Side-chain requirements of an antibody Fv against ribosomal protein bS6

A binding site that mixes exposed hydrophobic strands with charged residues poses a chemical problem: a binder must cover the nonpolar surface while compensating the polar groups it takes away from water. Small ribosomal subunit protein bS6 from Veillonellaceae presented such a site to an antibody Fv. No experiments were involved, and all structures and binding effects were computational predictions.

Target sequence: MNKYEVMFIVKVSDEEAIKSAGKLVQDTIVKNGGTVEKVDEWGRRQLAYEVKKQTEGYYFVIDFTMKPENIKELDRVIKIRESIIRHIIVKQDD

Starting design: VH: QVQLVQSGAEVKKPGASVKVSCKASGYTLVFEYIHWVRQAPGQGLEWMGYIRLRSGRAKYHQNFKDRVTMTRDTSISTAYMELSRLRSDDTAVYYCARWGIDPKNLEPRFYWGQGTTVTVSS VL: DIVMSQSPSSLSASVGDRVTITCKSSQSIEKYYFLGNYLAWYQQKPGKSPKLLIYWDDDLYSGVPDRFSGSGSGTDFTLTISSLQPEDFATYYCQQQDSQLTFGQGTKLEIK

The predicted pose of the binder on its target:
Amino acid sequence: MNKYEVMFIVKVSDEEAIKSAGKLVQDTIVKNGGTVEKVDEWGRRQLAYEVKKQTEGYYFVIDFTMKPENIKELDRVIKIRESIIRHIIVKQDD
Amino acid sequence: QVQLVQSGAEVKKPGASVKVSCKASGYTLVFEYIHWVRQAPGQGLEWMGYIRLRSGRAKYHQNFKDRVTMTRDTSISTAYMELSRLRSDDTAVYYCARWGIDPKNLEPRFYWGQGTTVTVSS
Amino acid sequence: DIVMSQSPSSLSASVGDRVTITCKSSQSIEKYYFLGNYLAWYQQKPGKSPKLLIYWDDDLYSGVPDRFSGSGSGTDFTLTISSLQPEDFATYYCQQQDSQLTFGQGTKLEIK
């Protein structure tokens, strides 16, 4: 089990669609044997430049633990979600 | 805008120590690392280790762990690399490099210092 | 330690040529252990600090011309310059970005 942080940007749309994207990421972590430690919503922010034709996005930051071999599946699920326009998964260094 | 400025060139004798500074300026990054990389004359790049600027945690390449110490002073946004028991084959340009994430677009940022020449000679 | 082996060690090419540089790691590289954790490519011109070209094996760093591309996975990685320009004269390094962040030995690219 390693400590990770995922940061991701969701297309600004209705609040249910934003919640659904955040839930998808959390559910995927749990489904793959991880534990969600903290969910921070940074909220709606203007982007420094256009990403996938969006000029703003809704920011999430999730701290979690997971086995390193399962990170590929989390990355894959996030990549195929159309409403998530950018993400990064970072291992916490101890 | 974002700069890494290193301390000046040093001439040392074998057995001495050298401490190189690396001052980071500009905006805040998340997941920020300061890496130290050296390059002997006519040779390739050699990673020595990193320090997390905020936490002060450091990790060293096995080849240097007994001789290198990396520290930082967050009040002046400065990282330090000290190499002890210098040998002539420690003659090199020593670089710091800043790696982190710009939170605005989750964009990786990577910057190099200008390099610090350390010459070890009898 | 992960050993990074680059080939060729040097090459000469003409403006407009397609150039491929390879990098082989002694162990498979995992994408998610550190920020930018697996493979990066750098360009270094004489007397200057290195410049990041490619991170995470195939992502183009901001401001880098799109004639540069990275590919590969596991142990085998390539940097490709699709149409060589005069300013691409340099030495190129790969770097694995796992636990010890080691560099390849470098590939010197000379322009005819």

Residues were numbered sequentially along each chain, without an antibody numbering scheme. In the starting model, heavy-chain Leu106 lay on target strand residues including Met7, Phe8 and Ile9, while heavy-chain Asn105 hydrogen-bonded to the target backbone at Ala48 and Tyr49. Light-chain Tyr32 met the target helix around Ile71. A script chose the mutations, applying each set to the running best.

The first variant, heavy-chain lysine 104 to arginine with light-chain tyrosine 33 to glutamine, showed essentially unchanged predicted binding and was not retained. In CDR-H3, arginine preserved the positive charge and the contacts with target Ala48 and Tyr59, adding a backbone hydrogen bond to Ala48. That addition may have been offset, since heavy-chain Asn105 lost its bonds to target Ala48 and Tyr49, and light-chain position 33 left target Pro68.

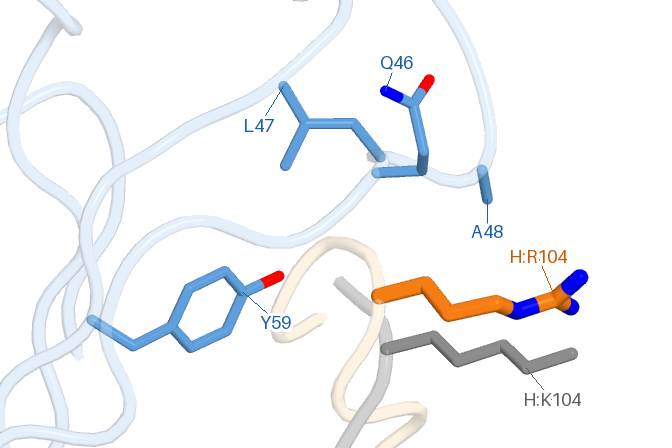
Heavy-chain lysine 104 to arginine near target Ala48 and Tyr59, with the old side chain gray, the new one orange and target residues blue. Here and below, any dashes link polar atoms that lie close in one sampled model; the discussion ignores those that don't recur across predictions.

Mutating heavy-chain isoleucine 101 to methionine, lysine 104 to glutamine and asparagine 105 to leucine led to a loss of predicted affinity. The complex could not be modelled reliably, so the new contacts were unknown. Leucine lacks the amide with which Asn105 had bonded to the target backbone, one possible cause.

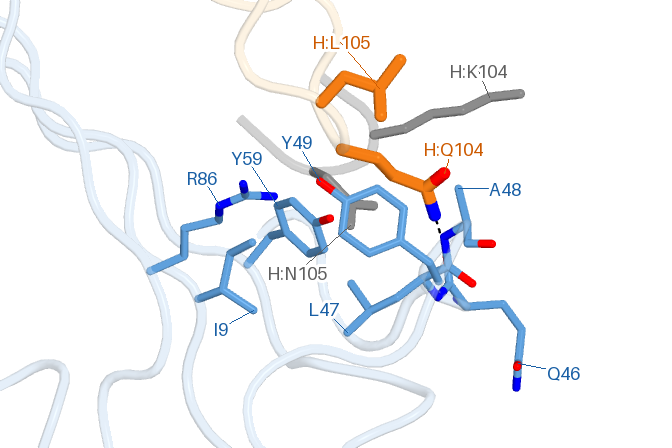
Heavy-chain asparagine 105 to leucine and lysine 104 to glutamine, near target Ala48 and Tyr49.

Had the binder adopted heavy-chain phenylalanine 31 to valine, asparagine 105 to tyrosine and glutamate 107 to methionine, the expected result would have been weaker binding. No dependable structure emerged. The mutations shrank a side chain covering target Met7 and Val90 and replaced the hydrogen-bond partners of target Tyr49, either of which could have mattered.

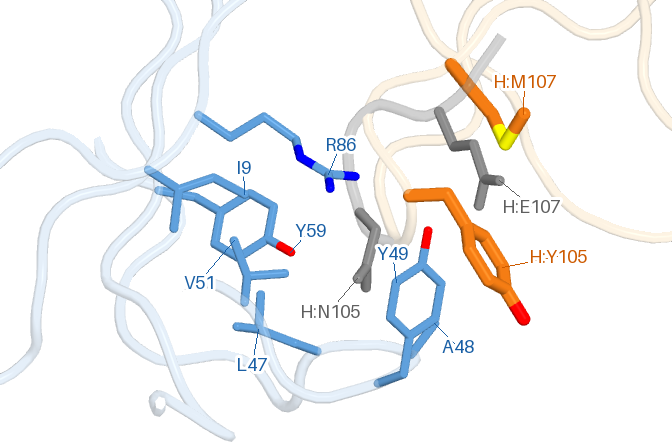
Heavy-chain asparagine 105 to tyrosine and glutamate 107 to methionine, near target Ala48 and Tyr49.

The variant combining heavy-chain phenylalanine 31 to tyrosine with light-chain tyrosine 33 to glutamine and glycine 36 to asparagine looked, by prediction, like a better binder than the running best, and replaced it. In CDR-H1, Tyr31 kept the ring against target Glu5, Met7 and Val90 and added a hydrogen bond to Glu5. A hydroxyl plausibly suited this boundary between acidic and nonpolar surface. Neither light-chain residue made persistent contact, although their contribution could not be excluded.

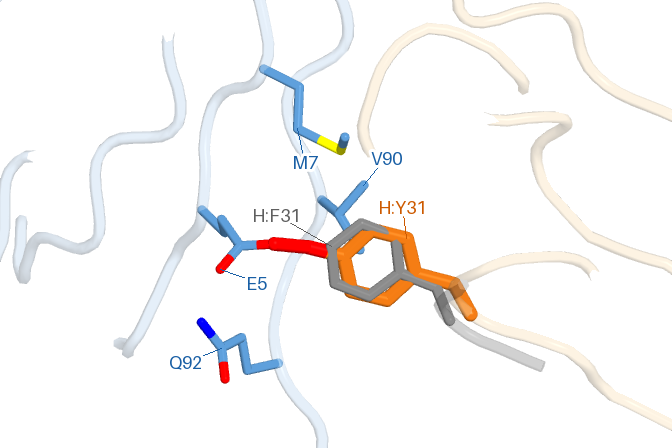
Heavy-chain phenylalanine 31 to tyrosine, near target Glu5, Met7 and Val90.

A variant with heavy-chain tyrosine 31 to leucine, tyrosine 50 to lysine and arginine 57 to histidine showed reduced predicted binding. Leu31 gave up the hydrogen bond to target Glu5 and the contact with Met7. In CDR-H2, Lys50 formed a salt bridge with target Asp93, but His57, though bonded to Asp94, lacked arginine's salt bridges to these aspartates. The new charge pair apparently did not repay the losses.

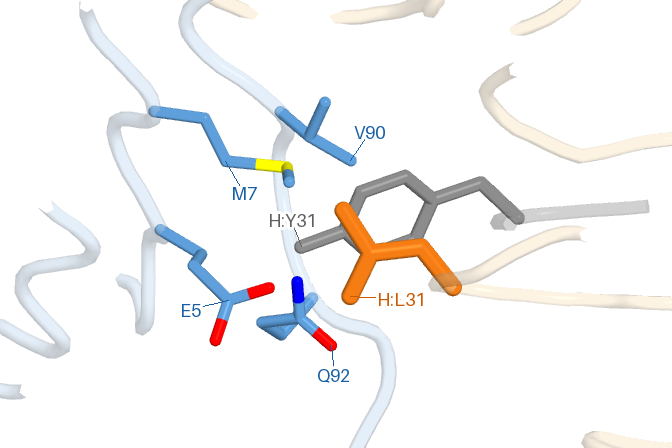
Heavy-chain tyrosine 31 to leucine, near target Glu5, Met7 and Val90.

Light-chain tyrosine 32 to isoleucine with leucine 35 to phenylalanine gave a gain in predicted affinity, and both CDR-L1 mutations were carried forward. Ile32 kept the contacts with target Ile71, Lys72 and Asp75. Where leucine had touched target Val90, Phe35 lay against Ile88 and paired its backbone with that of Ile89. The backbone of light-chain Gln33 also bonded to target Asp75, suggesting that the loop fitted more closely between helix and strand.

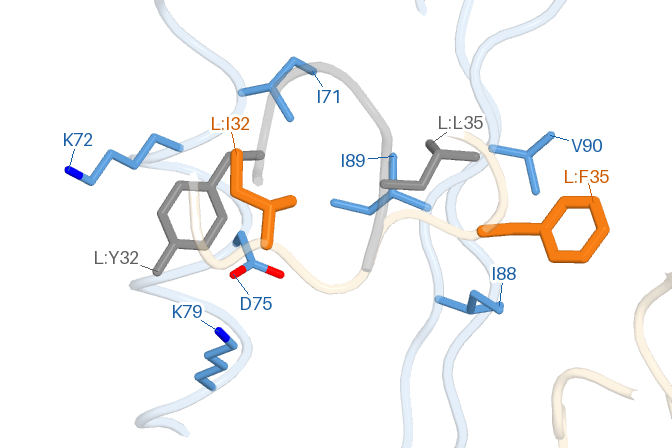
Light-chain tyrosine 32 to isoleucine and leucine 35 to phenylalanine, near target Ile71, Asp75, Ile88 and Ile89.

Introducing heavy-chain arginine 52 to lysine and lysine 104 to glutamine would, by prediction, have weakened binding. Lys52 only grazed target Asp93, where arginine had made no lasting contact. Gln104 kept target Ala48, reached Leu47 and bonded to the Gln46 backbone, while light-chain Gln33 lost its bond to target Asp75. These mixed changes did not clearly explain the result.

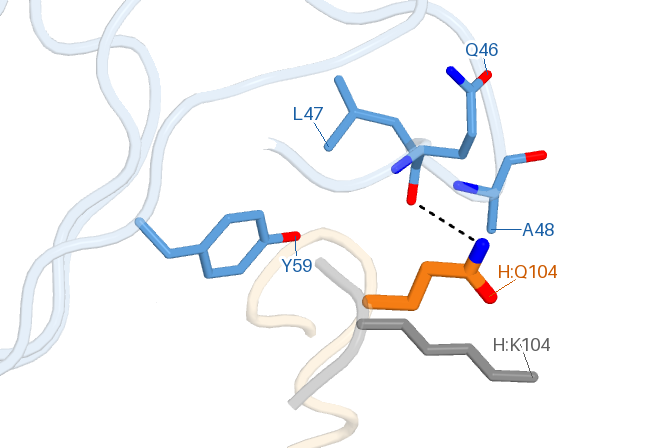
Heavy-chain lysine 104 to glutamine, near target Gln46, Leu47 and Ala48.

With heavy-chain asparagine 105 to glutamine and light-chain isoleucine 32 to serine and asparagine 36 to tyrosine, the modelled binder looked far worse than the running best. Gln105 preserved most of its predecessor's contacts. Ser32, however, left the target helix, Tyr36 lost asparagine's bond to the target Lys91 backbone, and light-chain Glu30 lost its salt bridge to target Lys72. Much of the damage therefore probably lay in CDR-L1.

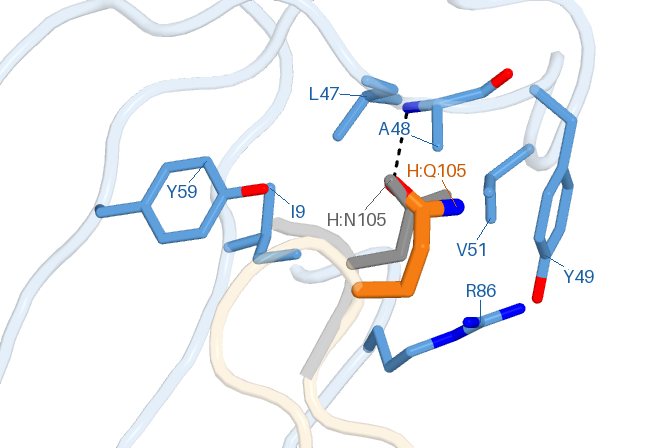
Heavy-chain asparagine 105 to glutamine, near target Ala48, Tyr49 and Arg86.

The variant carrying light-chain isoleucine 32 to aspartate and asparagine 36 to leucine showed greatly reduced predicted binding. The binder shifted, position 32 again left the helix, and Leu36 had no amide to offer the target Lys91 backbone. Aspartate was presumably a poor partner for nonpolar Ile71 and acidic Asp75 on the target.

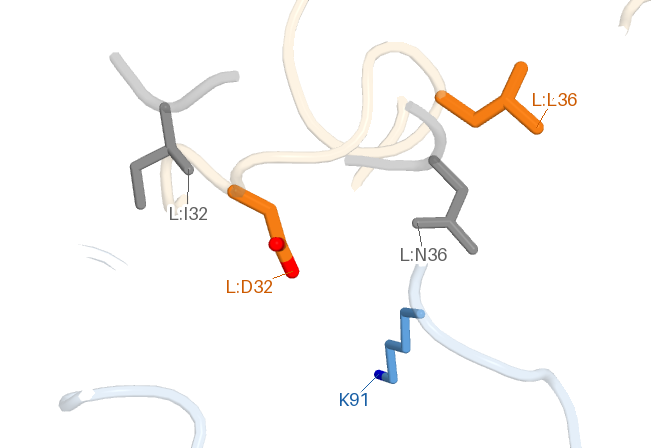
Light-chain isoleucine 32 to aspartate and asparagine 36 to leucine near target Lys91, with the old binder superposed on the new pose.

Heavy-chain lysine 59 to methionine and glutamate 107 to valine, with light-chain phenylalanine 34 to tyrosine, produced a loss of predicted affinity. Position 59 stayed out of steady contact. Val107 still touched target Tyr49 without the hydrogen bond, while Tyr34 kept target Ile89 but lost Tyr4 and Ile71. Either the missing carboxylate or a hydroxyl in a largely nonpolar patch might have been responsible.

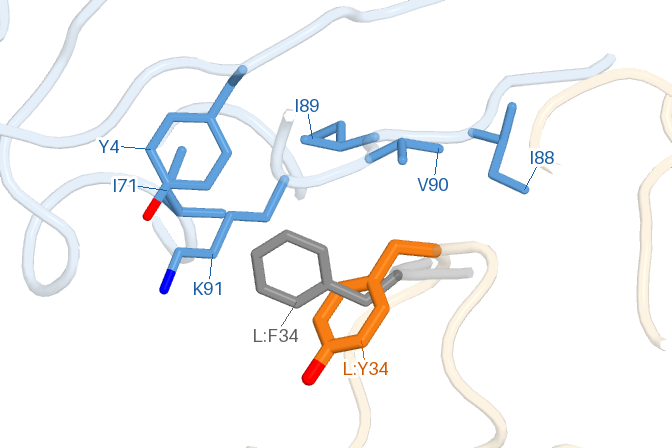
Light-chain phenylalanine 34 to tyrosine, near target Tyr4, Ile71 and Ile89.

Had the binder taken on heavy-chain lysine 59 to arginine and proline 108 to valine with light-chain tryptophan 56 to phenylalanine, a large loss of binding would have been expected. Proline and tryptophan had both rested against target Ile88; valine scarcely reached it, and neither phenylalanine nor arginine held a contact. Proline's rigidity and tryptophan's broad ring may have been needed to cover this exposed side chain.

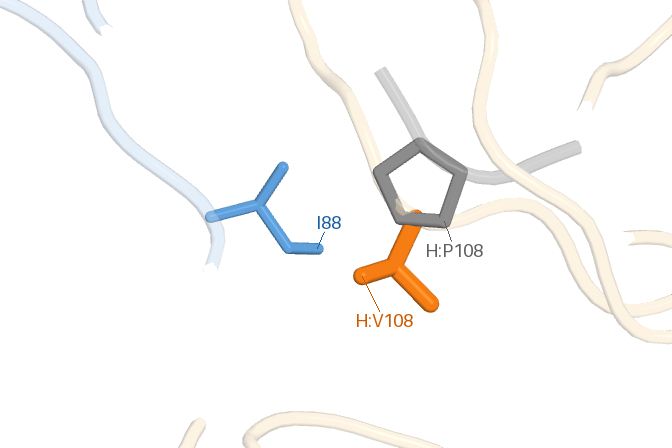
Heavy-chain proline 108 to valine, near target Ile88.

The variant with light-chain lysine 31 to asparagine, isoleucine 32 to glutamine and phenylalanine 34 to valine looked neither better nor worse in predicted binding, and the running best stood. Gln32 left the helix, but Asn31, replacing a loosely engaged lysine, met target Ile71 and bonded to Tyr4. Val34 exchanged target Ile71 for Val90 and Lys91. Neighbouring residues thus seemed able to compensate for the loss of isoleucine.

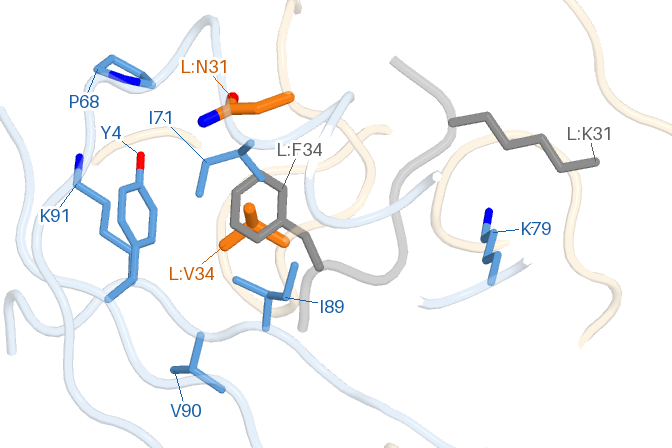
Light-chain phenylalanine 34 to valine and lysine 31 to asparagine, near target Tyr4, Ile71 and Ile89.

A variant combining heavy-chain tyrosine 31 to aspartate, asparagine 105 to tryptophan and leucine 106 to glutamate showed sharply reduced predicted binding. It could not be placed on the target with confidence. In the earlier geometry, Asp31 would have faced acidic target Glu5, Glu106 would have brought charge onto hydrophobic strands, and Trp105 might have crowded the target loop.

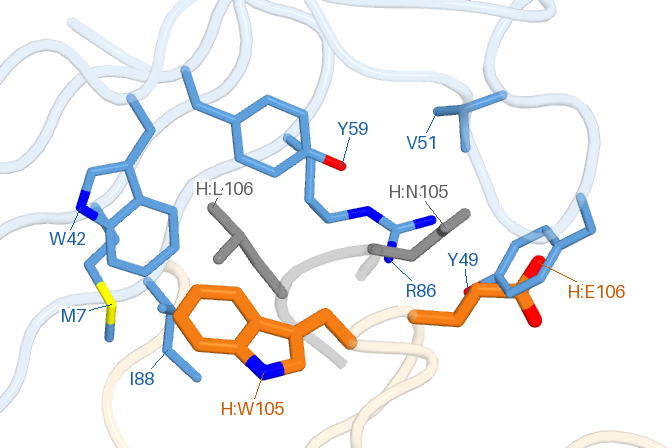
Heavy-chain asparagine 105 to tryptophan and leucine 106 to glutamate, superposed on the earlier pose near target Met7, Tyr49 and Tyr59.

Heavy-chain isoleucine 101 to valine, lysine 104 to glutamate and asparagine 105 to arginine brought a large loss of predicted affinity. The shorter Val101 kept target Ile88 but lost Met7, and Glu104 still touched target Ala48. Arg105 remained against the target loop without asparagine's hydrogen bonds to it. Heavy-chain Pro103 also parted from target Trp42, consistent with a poorer fit across CDR-H3.

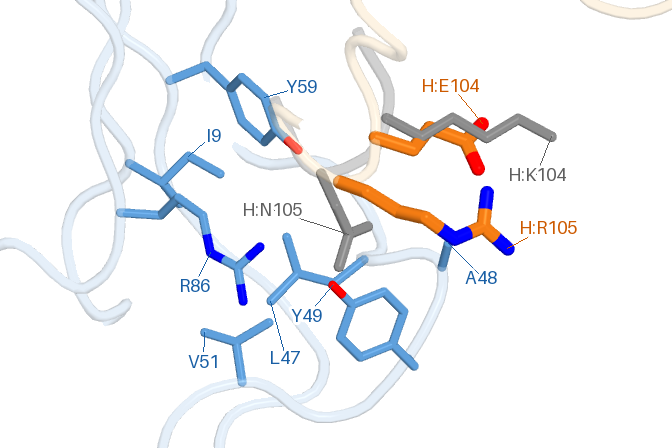
Heavy-chain asparagine 105 to arginine and lysine 104 to glutamate, near target Ala48, Tyr49 and Arg86.

Adopting heavy-chain asparagine 105 to phenylalanine and glutamate 107 to isoleucine with light-chain glutamine 33 to tyrosine would have left predicted binding far weaker. The resulting geometry was too uncertain to interpret. Both heavy-chain replacements lacked hydrogen-bonding side chains, which probably left the target loop around Tyr49 without its polar partners.

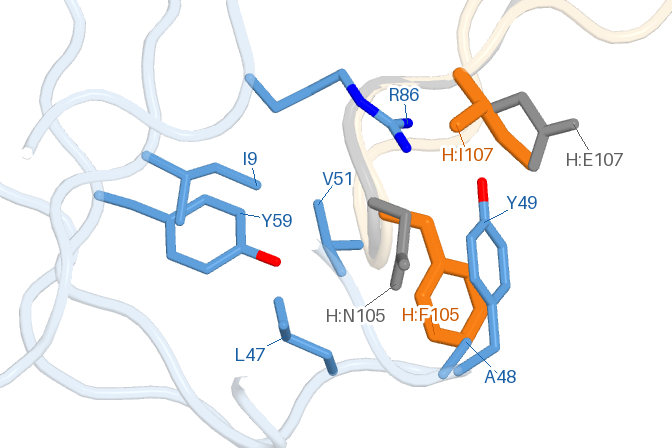
Heavy-chain asparagine 105 to phenylalanine and glutamate 107 to isoleucine, superposed on the earlier pose near target Ala48 and Tyr49.

The variant with heavy-chain valine 30 to isoleucine, arginine 52 to lysine and arginine 57 to lysine looked like a better binder in the predictions and became the running best. Ile30, larger by one carbon, reached target Met7, which valine had not. Lys52 only brushed target Asp93, and Lys57 exchanged a salt bridge with Asp93 for a hydrogen bond to the Asp94 backbone. Added hydrophobic coverage was a reasonable explanation, though no variant isolated it.

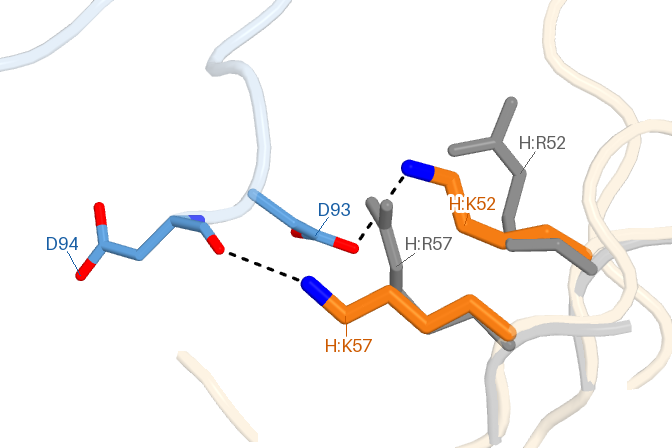
Heavy-chain arginine 57 to lysine and arginine 52 to lysine, near target Asp93 and Asp94.

A variant with heavy-chain lysine 104 to glutamine and proline 108 to leucine, plus light-chain lysine 31 to valine, showed much reduced predicted binding. Gln104 again bonded to the target Gln46 backbone, but Leu108 lost target Ile88, and Val31 lost lysine's faint contacts with the target helix. Removing proline may have altered the shape of CDR-H3.

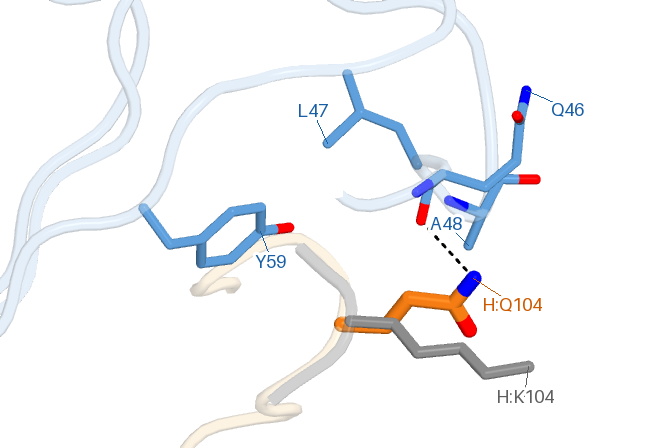
Heavy-chain lysine 104 to glutamine, near target Gln46, Ala48 and Tyr59.

Heavy-chain leucine 29 to alanine and lysine 104 to glutamine, with light-chain lysine 31 to valine, gave a loss of predicted affinity. Position 29 had no steady contact before or after, and Val31 remained marginal. Gln104 gained target Gln46 and Leu47 but lost the backbone bond to Tyr59, and light-chain Gln33 lost a bond to target His87. The decline was milder than in the preceding variant, consistent with a benefit from retaining heavy-chain Pro108.

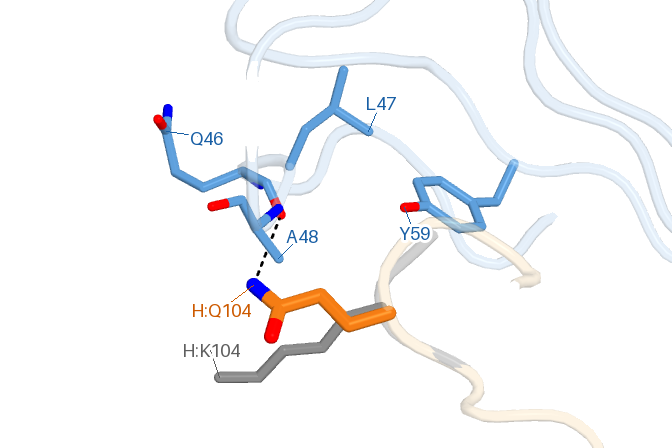
Heavy-chain lysine 104 to glutamine, near target Gln46, Leu47 and Tyr59.

The best design overall carried heavy-chain Ile30, Tyr31, Lys52 and Lys57 with light-chain Ile32, Gln33, Phe35 and Asn36. It was predicted to bind far better than the starting design, through a confidently modelled interface.

Final design: VH: QVQLVQSGAEVKKPGASVKVSCKASGYTLIYEYIHWVRQAPGQGLEWMGYIKLRSGKAKYHQNFKDRVTMTRDTSISTAYMELSRLRSDDTAVYYCARWGIDPKNLEPRFYWGQGTTVTVSS VL: DIVMSQSPSSLSASVGDRVTITCKSSQSIEKIQFFNNYLAWYQQKPGKSPKLLIYWDDDLYSGVPDRFSGSGSGTDFTLTISSLQPEDFATYYCQQQDSQLTFGQGTKLEIK

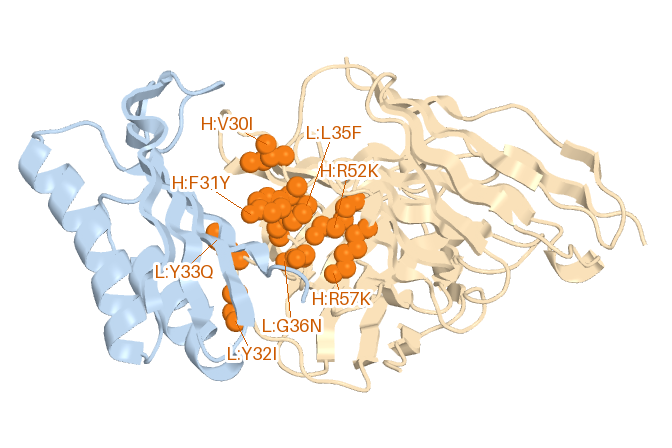
The final complex, with the target pale blue, the binder pale orange and side chains that differ from the start as orange spheres.

The predictions favored hydrophobic coverage of the target strands, bordered by well-placed hydrogen bonds. Target Met7 was covered by heavy-chain Ile30 and Leu106, and target Ile88 by heavy-chain Ile101 and Pro108 with the rings of light-chain Phe35 and Trp56. At the border, the favored heavy-chain residues were tyrosine at 31 for target Glu5, a short amide at 105 for the target loop backbone, and glutamate at 107 for target Tyr49. In the light chain, nonpolar Ile32 and Phe34 suited target Ile71, although a compensating arrangement was tolerated, while the amides of Gln33 and Asn36 bonded to target His87 and Lys91.

The predictions disfavored every variant that replaced heavy-chain Asn105, Glu107 or Pro108, removed the positive charge at heavy-chain 104, or placed an acid at heavy-chain 106 or a small polar residue at light-chain 32. Because mutations always came in groups, these preferences remained inferences about the individual positions.